# Nanobody mutations at the septicolysin interface

The starting design is a nanobody that sits against a loop and a neighbouring helix of the bacterial protein septicolysin. Every structure and binding outcome described here is computed rather than measured.

Target sequence: MKLASALAERQDLQNRLNELQKRLNNNSRVQEGESPAEDPQNLLDELDSIMTRLEELIKKINLTNSLTIINNISITEHLAHRDCLKLRLNIMRSFLENASEVVDRYSRKEIKIYPSVPVAKLQKEVDSISKEIRQTDEMIQELNWTTMLLD

Starting nanobody: QVQLQESGGGLVQAGGSLRLSCTTSGFTISYYILSWFRQAPGEEREFVGAILGSDGSTDYADSVEGRFTISRDNAKNTFYLQMNSLKTEDTAVYYCARGVRKKGGGLRDVPPWVWGQGTQVTVSS

The two are predicted to dock like this:
Amino acid sequence: MKLASALAERQDLQNRLNELQKRLNNNSRVQEGESPAEDPQNLLDELDSIMTRLEELIKKINLTNSLTIINNISITEHLAHRDCLKLRLNIMRSFLENASEVVDRYSRKEIKIYPSVPVAKLQKEVDSISKEIRQTDEMIQELNWTTMLLD
Amino acid sequence: QVQLQESGGGLVQAGGSLRLSCTTSGFTISYYILSWFRQAPGEEREFVGAILGSDGSTDYADSVEGRFTISRDNAKNTFYLQMNSLKTEDTAVYYCARGVRKKGGGLRDVPPWVWGQGTQVTVSS
Repeated sequence: MKLASALAERQDLQNRLNELQKRLNNNSRVQEGESPAEDPQNLLDELDSIMTRLEELIKKINLTNSLTIINNISITEHLAHRDCLKLRLNIMRSFLENASEVVDRYSRKEIKIYPSVPVAKLQKEVDSISKEIRQTDEMIQELNWTTMLLD
Repeated sequence: QVQLQESGGGLVQAGGSLRLSCTTSGFTISYYILSWFRQAPGEEREFVGAILGSDGSTDYADSVEGRFTISRDNAKNTFYLQMNSLKTEDTAVYYCARGVRKKGGGLRDVPPWVWGQGTQVTVSS
């Protein structure tokens, strides 16, 4: 199967688990002389089936991501780099927003406040990081459709 | 959309030369393994050779080594198969392909999933 199909099935199974949890809880207790709306044993059997398949998919997806080399590193390494770039981007944007803020200070002395850093230069770095994240995401999306899940 | 298209096939006499091109779109060839396969009538596809897009390292089938050369032009998103000293046994449909490398593996350890449509090469005696 394609990696994209495995990722989609994993997400579907996770969604089904969320729904199954609600169904299990709704059928956990009954009044004396009554039966639950759904048989709890059938729900538990479905849970076991979903968990077995989900574990298999997680193992194979992780193996595929760890062993597939693109641009000299694994998919896992590309994802780790991209995730760290996203964190860095968020921190840098917050920093530059604060450094670029012209705060009107009510000061009887008219104290001037300047950025402590070269804002224009650092903004170019932020733009480069944003571009790299986008390019990595485009490559990963392409790979999901053109890479076979490893056994 | 990921696409590969072969060109440059045709009829050539034994001992002659031919150059195939694979024009690609929808991906960056420097990231991947770029390979050539061939298929004679009634046969399975066989590996001809591969080049790693990033560093230009190559791997060739024993039957073509020394006669065939793979090269790439990352700026044109195109790679090539130069075929010299052609033999009648080289008659086949030639396919270009894009593949990925398994960690710790060679250039042909993982079969490619993305293929061109093929071009006919016929070597006459």

Numbering is sequential along each chain, not by an antibody scheme. In CDR3, R101 and K103 form backbone hydrogen bonds with target I69 and L67, while R98 makes a salt bridge to target E142 on the helix. CDR1 contacts both loop and helix through Y31 and Y32, and S54 in CDR2 hydrogen-bonds to target N72.

## CDR3 and the CDR1 tyrosines

The first mutant, R101→W + W113→D + V114→H, changes CDR3 where R101 meets target I69, W113 lies against target K2, T146 and M148, and V114 touches T146. Predicted binding is greatly reduced. No reliable pose emerges, so the contacts cannot explain the loss.

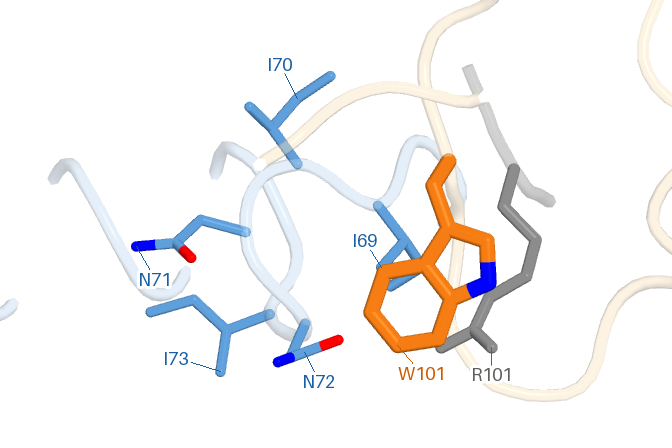
R101→W overlaid on the earlier pose, with the old side chain gray, the new one orange and target residues I69 to I73 blue. These views use one predicted model apiece and draw its polar contacts as dashes; some don't hold up in repeat predictions, and the text doesn't count them.

V100→I + K102→L replaces CDR3 residues resting on target T68 and I70 (V100) and L67 (K102). Predicted binding is improved, making this the running best. I100 keeps T68 and L102 keeps L67, while binder T28 gains hydrogen bonds to target E142 and Y31 lets go of target N71. Added hydrophobic bulk may reseat the nanobody, though neither mutation can be credited alone.

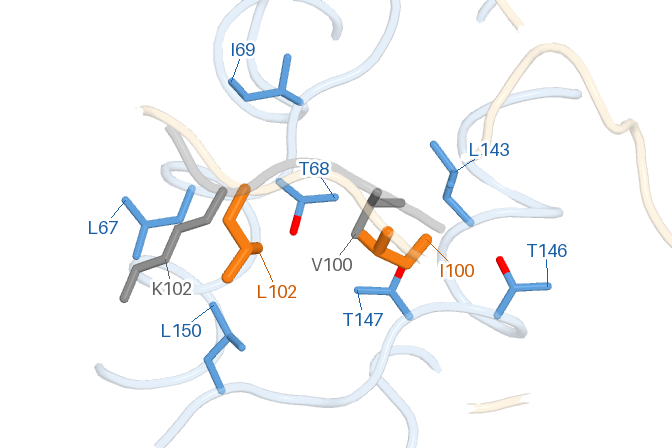
V100→I + K102→L beside target L67, T68, T146 and L150.

R101→I + K103→L alters both residues that pair with the backbone of target I69 and L67. This is a far poorer predicted binder, with no dependable placement. The side chains may matter even where the backbone supplies the hydrogen bonds.

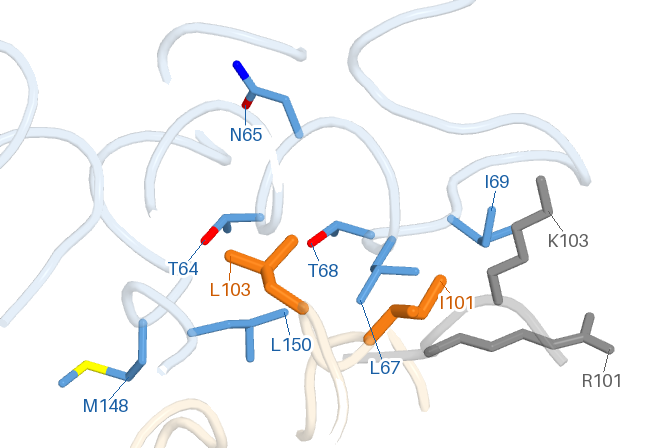
R101→I + K103→L overlaid on the earlier pose near target L67, T68 and I69.

In Y32→F + R101→K, CDR1 loses a hydroxyl that bonds to target E142 and T146, and lysine replaces the arginine against target I69. The pair is predicted to be severely damaging. The pose is uncertain; keeping the ring and the charge is evidently not enough.

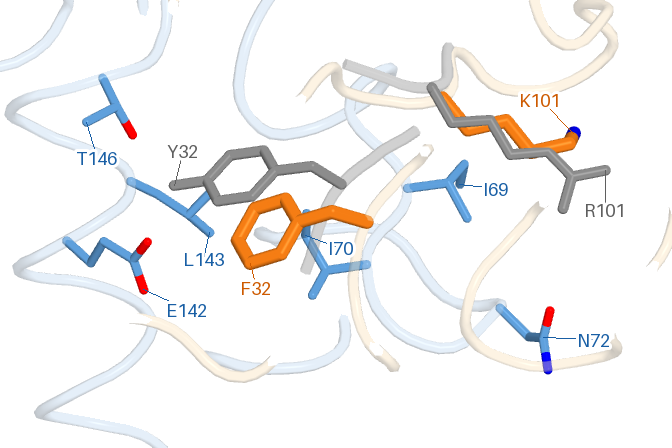
Y32→F + R101→K with target I69, N72, E142 and T146.

Y31→R + R101→Y + W113→Y changes the CDR1 contact with target I70, M139 and E142, and the CDR3 contacts with target I69 and M148. It is far inferior by the score. Without a trustworthy pose, the cause stays open.

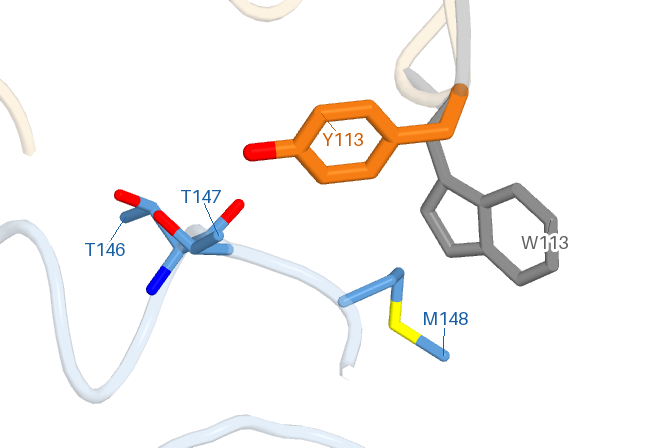
W113→Y overlaid on the earlier pose near target T146, T147 and M148.

## The rim and the helix face

S54→K changes a CDR2 serine that only grazes target N71. Predicted binding is sharply reduced, and no convincing complex forms. A long, positively charged side chain may be hard to accommodate beside this target loop.

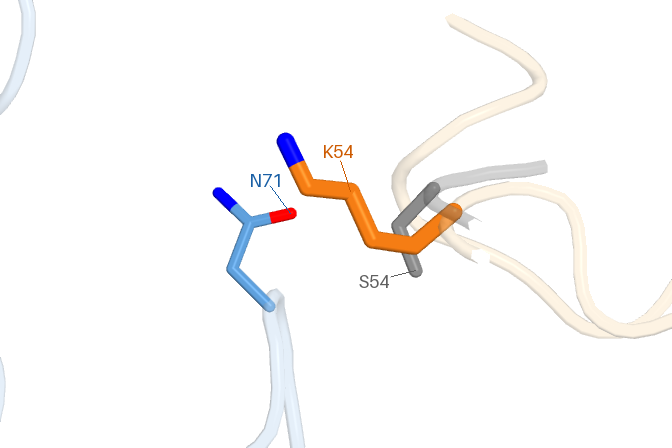
S54→K beside target N71.

W113→D, now alone, replaces the CDR3 ring lying on target M148. It is predicted to be advantageous and joins the running best. D113 just brushes target T146, while Y31 gains packing against target L143 and R101 a hydrogen bond to target N72. Removing the ring may let the loops settle better, and the first mutant's loss probably involves its other mutations.

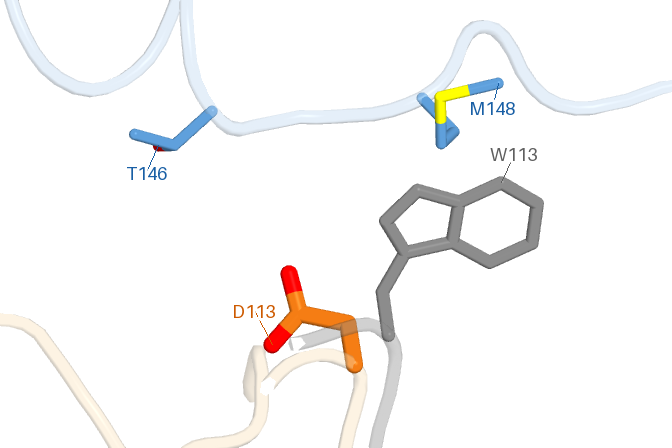
W113→D near target T146 and M148.

F27→K replaces a CDR1 ring in marginal contact with target E142. The result is a much poorer predicted binder that cannot be placed reliably. Although lysine could complement the glutamate, an aromatic residue may be needed to support CDR1.

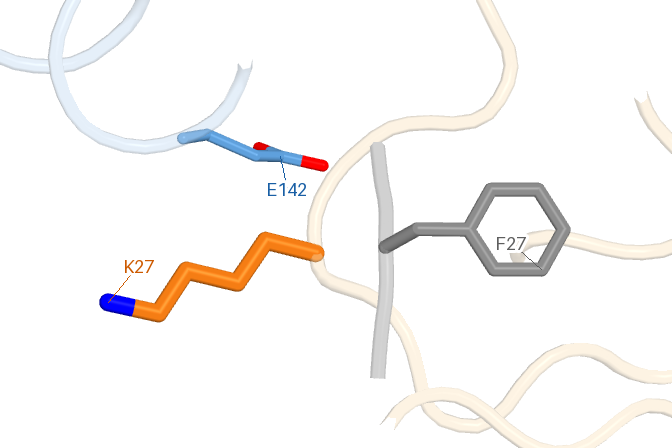
F27→K beside target E142.

Y32→I + R98→L + K103→R spans the site: Y32 contacts target E142, L143 and T146, R98 rests on T146, and K103 lies along target L67 and I69. Predicted binding is heavily reduced, leaving no clear pose. Losing the tyrosine's hydrogen bonds is one possible cause among several.

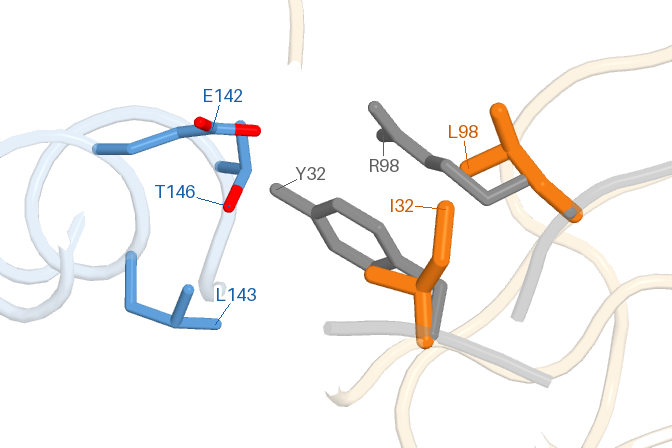
Y32→I + R98→L overlaid on the earlier pose near target E142, L143 and T146.

F27→W + L102→H changes two light contacts, F27 with target E142 and L102 with target L67, T68, I69 and L150. The mutant is superior by the score and becomes the running best. Both new residues touch the same partners just as lightly, so the contacts do not explain the gain.

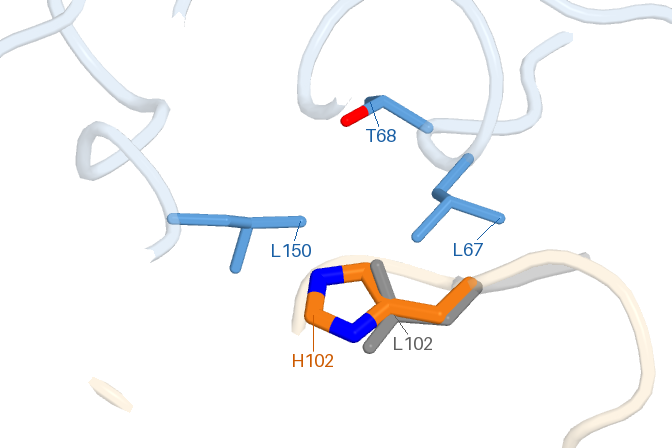
L102→H near target L67, T68 and L150.

W27→F + I100→P restores phenylalanine near target E142 and replaces the isoleucine now resting on target T146 and T147. The combination is predicted to be highly damaging, and no pose is well supported. Proline may distort CDR3, though the reversion could also contribute.

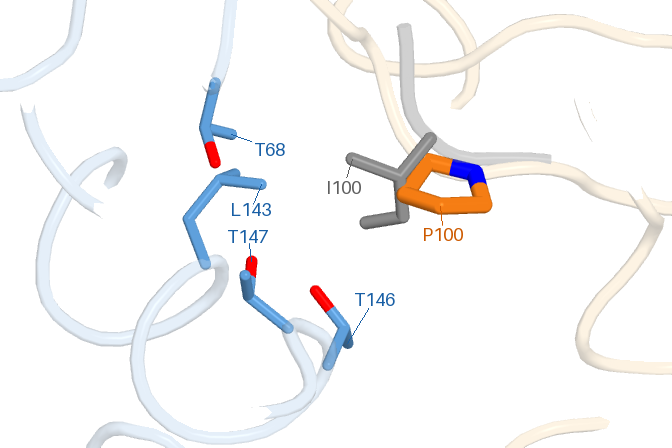
I100→P overlaid on the earlier pose near target T68, T146 and T147.

## CDR2 and its neighbouring loops

Y32→F + L52→N removes the hydroxyl bonded to target E142 and T146 and changes a CDR2 leucine that skims target N72. Predicted binding is strongly reduced. F32 retains only packing on T146, N52 remains peripheral, and R101 loses its bond to N72 while binder D55 gains one. The missing hydroxyl is a likely cause, although it is not tested alone.

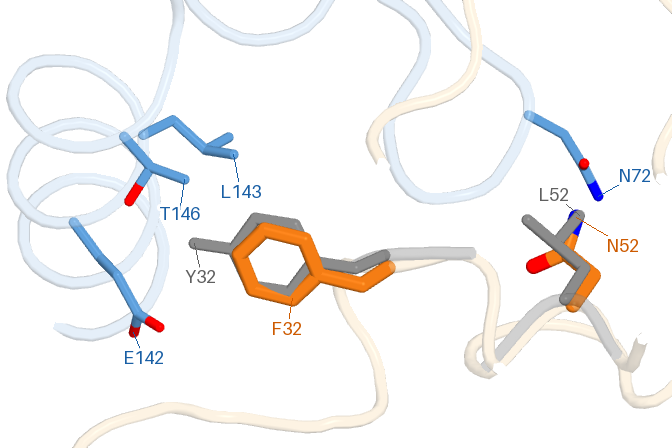
Y32→F + L52→N with target N72, E142, L143 and T146.

H102→L returns leucine to a position loosely touching target L67, T68, I69 and L150. Predicted binding is essentially unchanged, and the running best keeps histidine. Leucine brushes the first three of these, and I100 loses target T147. This tolerance suggests that W27 accounts for the gain from F27→W + L102→H.

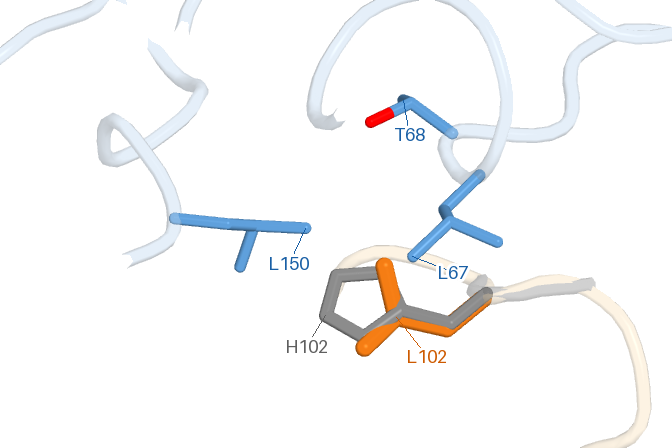
H102→L near target L67, T68 and L150.

L52→I + H102→L + G105→Q combines that same exchange with mutations at L52, which grazes target N72, and G105, a CDR3 residue with no lasting target contact. This is a better predicted binder, and all three carry forward. L102 packs against target L150 and S54 bonds to target N71, although Y31 and R101 lose some packing. Neither I52 nor Q105 steadily touches the target, so any contribution from them is probably indirect.

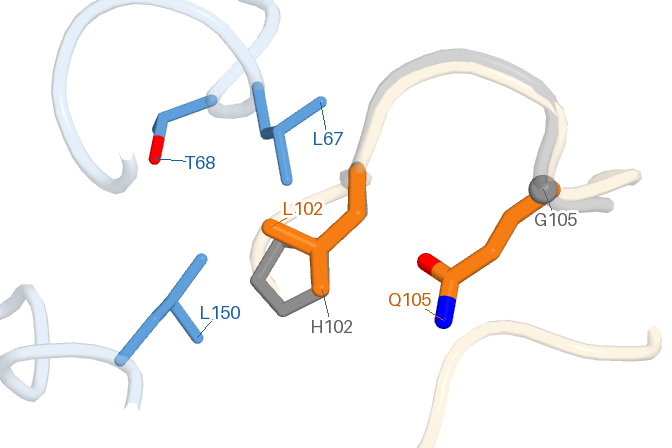
H102→L + G105→Q with target L67, T68 and L150.

W27→F + R101→G shrinks the ring near target E142 and removes the side chain bonded to target N72. It is inferior by the score. G101 preserves the backbone bond to target I69, but the N72 bond disappears, as does R98's packing on target T146. These losses, the smaller ring or both may be responsible.

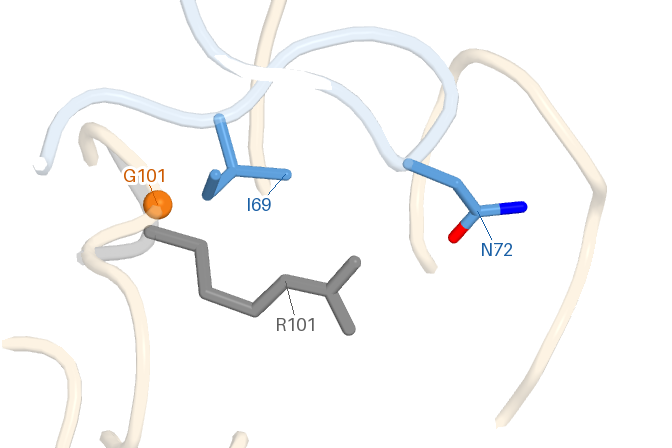
R101→G beside target I69 and N72.

D55→L + K103→L + D113→S replaces a CDR2 aspartate bonded to target N72, the lysine along target L67 and I69, and an aspartate barely reaching target T146. Predicted binding is greatly reduced, with no credible pose. Both mutants containing K103→L fare badly, which suggests a role for lysine without isolating it.

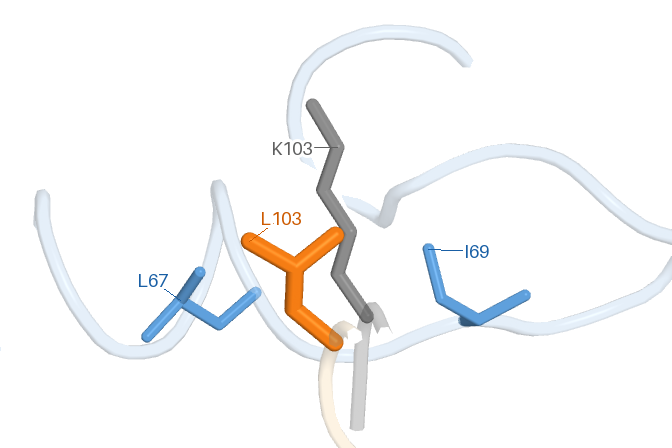
K103→L overlaid on the earlier pose near target L67 and I69.

R98→N + D113→N neutralises two CDR3 residues at target T146, one packed against it and one hardly touching. The pair is predicted to be damaging. N113 bonds to the T146 backbone, but N98 has no steady target contact. The new bond apparently fails to make up for the arginine's reach.

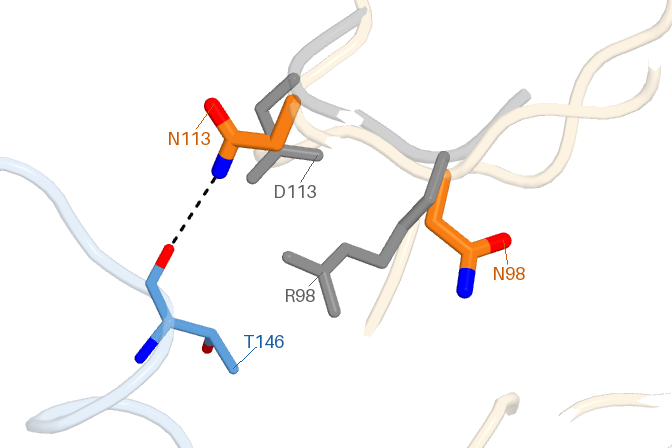
R98→N + D113→N around target T146.

Y32→H + S54→L changes residues that hydrogen-bond to target E142 and T146 (Y32) and N71 (S54). This is a far poorer predicted binder. H32 holds T146 but loses target E142 and L143, and L54 touches N71 without bonding. The lost contacts at either position could explain the drop.

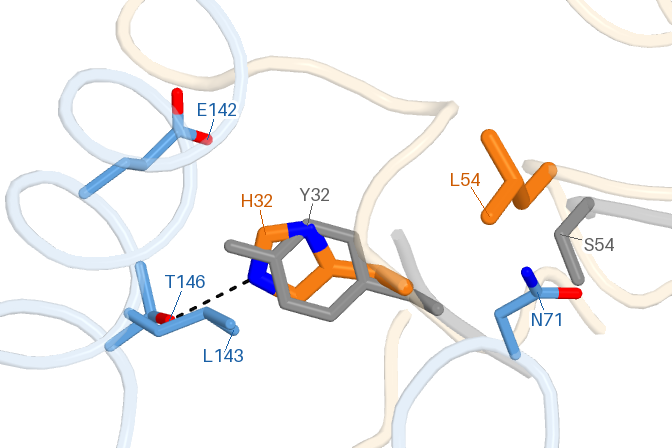
Y32→H + S54→L with target N71, E142, L143 and T146.

## The whole interface

The best design overall carries F27→W + L52→I + V100→I + K102→L + G105→Q + W113→D, and its predicted binding is greatly improved over the start.

Final nanobody: QVQLQESGGGLVQAGGSLRLSCTTSGWTISYYILSWFRQAPGEEREFVGAIIGSDGSTDYADSVEGRFTISRDNAKNTFYLQMNSLKTEDTAVYYCARGIRLKGQGLRDVPPDVWGQGTQVTVSS

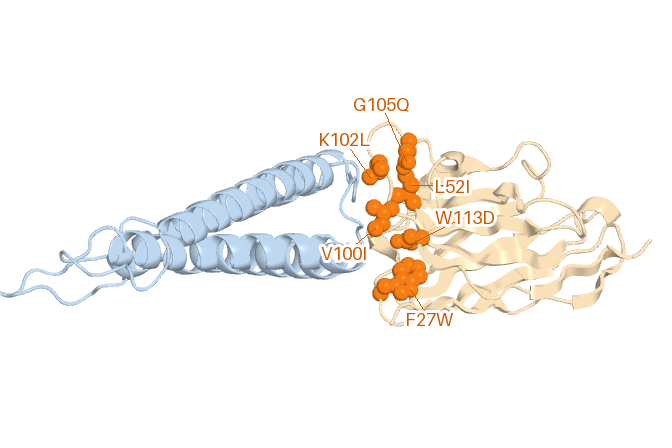
The final complex, with the target pale blue, the nanobody pale orange and side chains that differ from the start as orange spheres.

Along the target helix, the predictions favor tyrosine at binder position 32, with its ring against target L143 and hydrogen bonds to target E142 and T146. Around it, polar T28 bonds to E142, aromatic Y31 covers target M139, and long R98 and hydrophobic I100 rest on T146.

Along the target loop, they favor backbone pairing through R101 and K103, with those long side chains retained, and small polar S54 and D55 facing target N71 and N72. At the rim, binder position 27 appears to prefer a large aromatic residue, 113 does better with aspartate than tryptophan, and 102 accepts leucine or histidine.

The predictions argue against lysine at binder position 27 or 54. Proline at 100 and replacements of Y32, R98, R101 or K103 also look unfavorable, although that evidence comes only from combined mutations.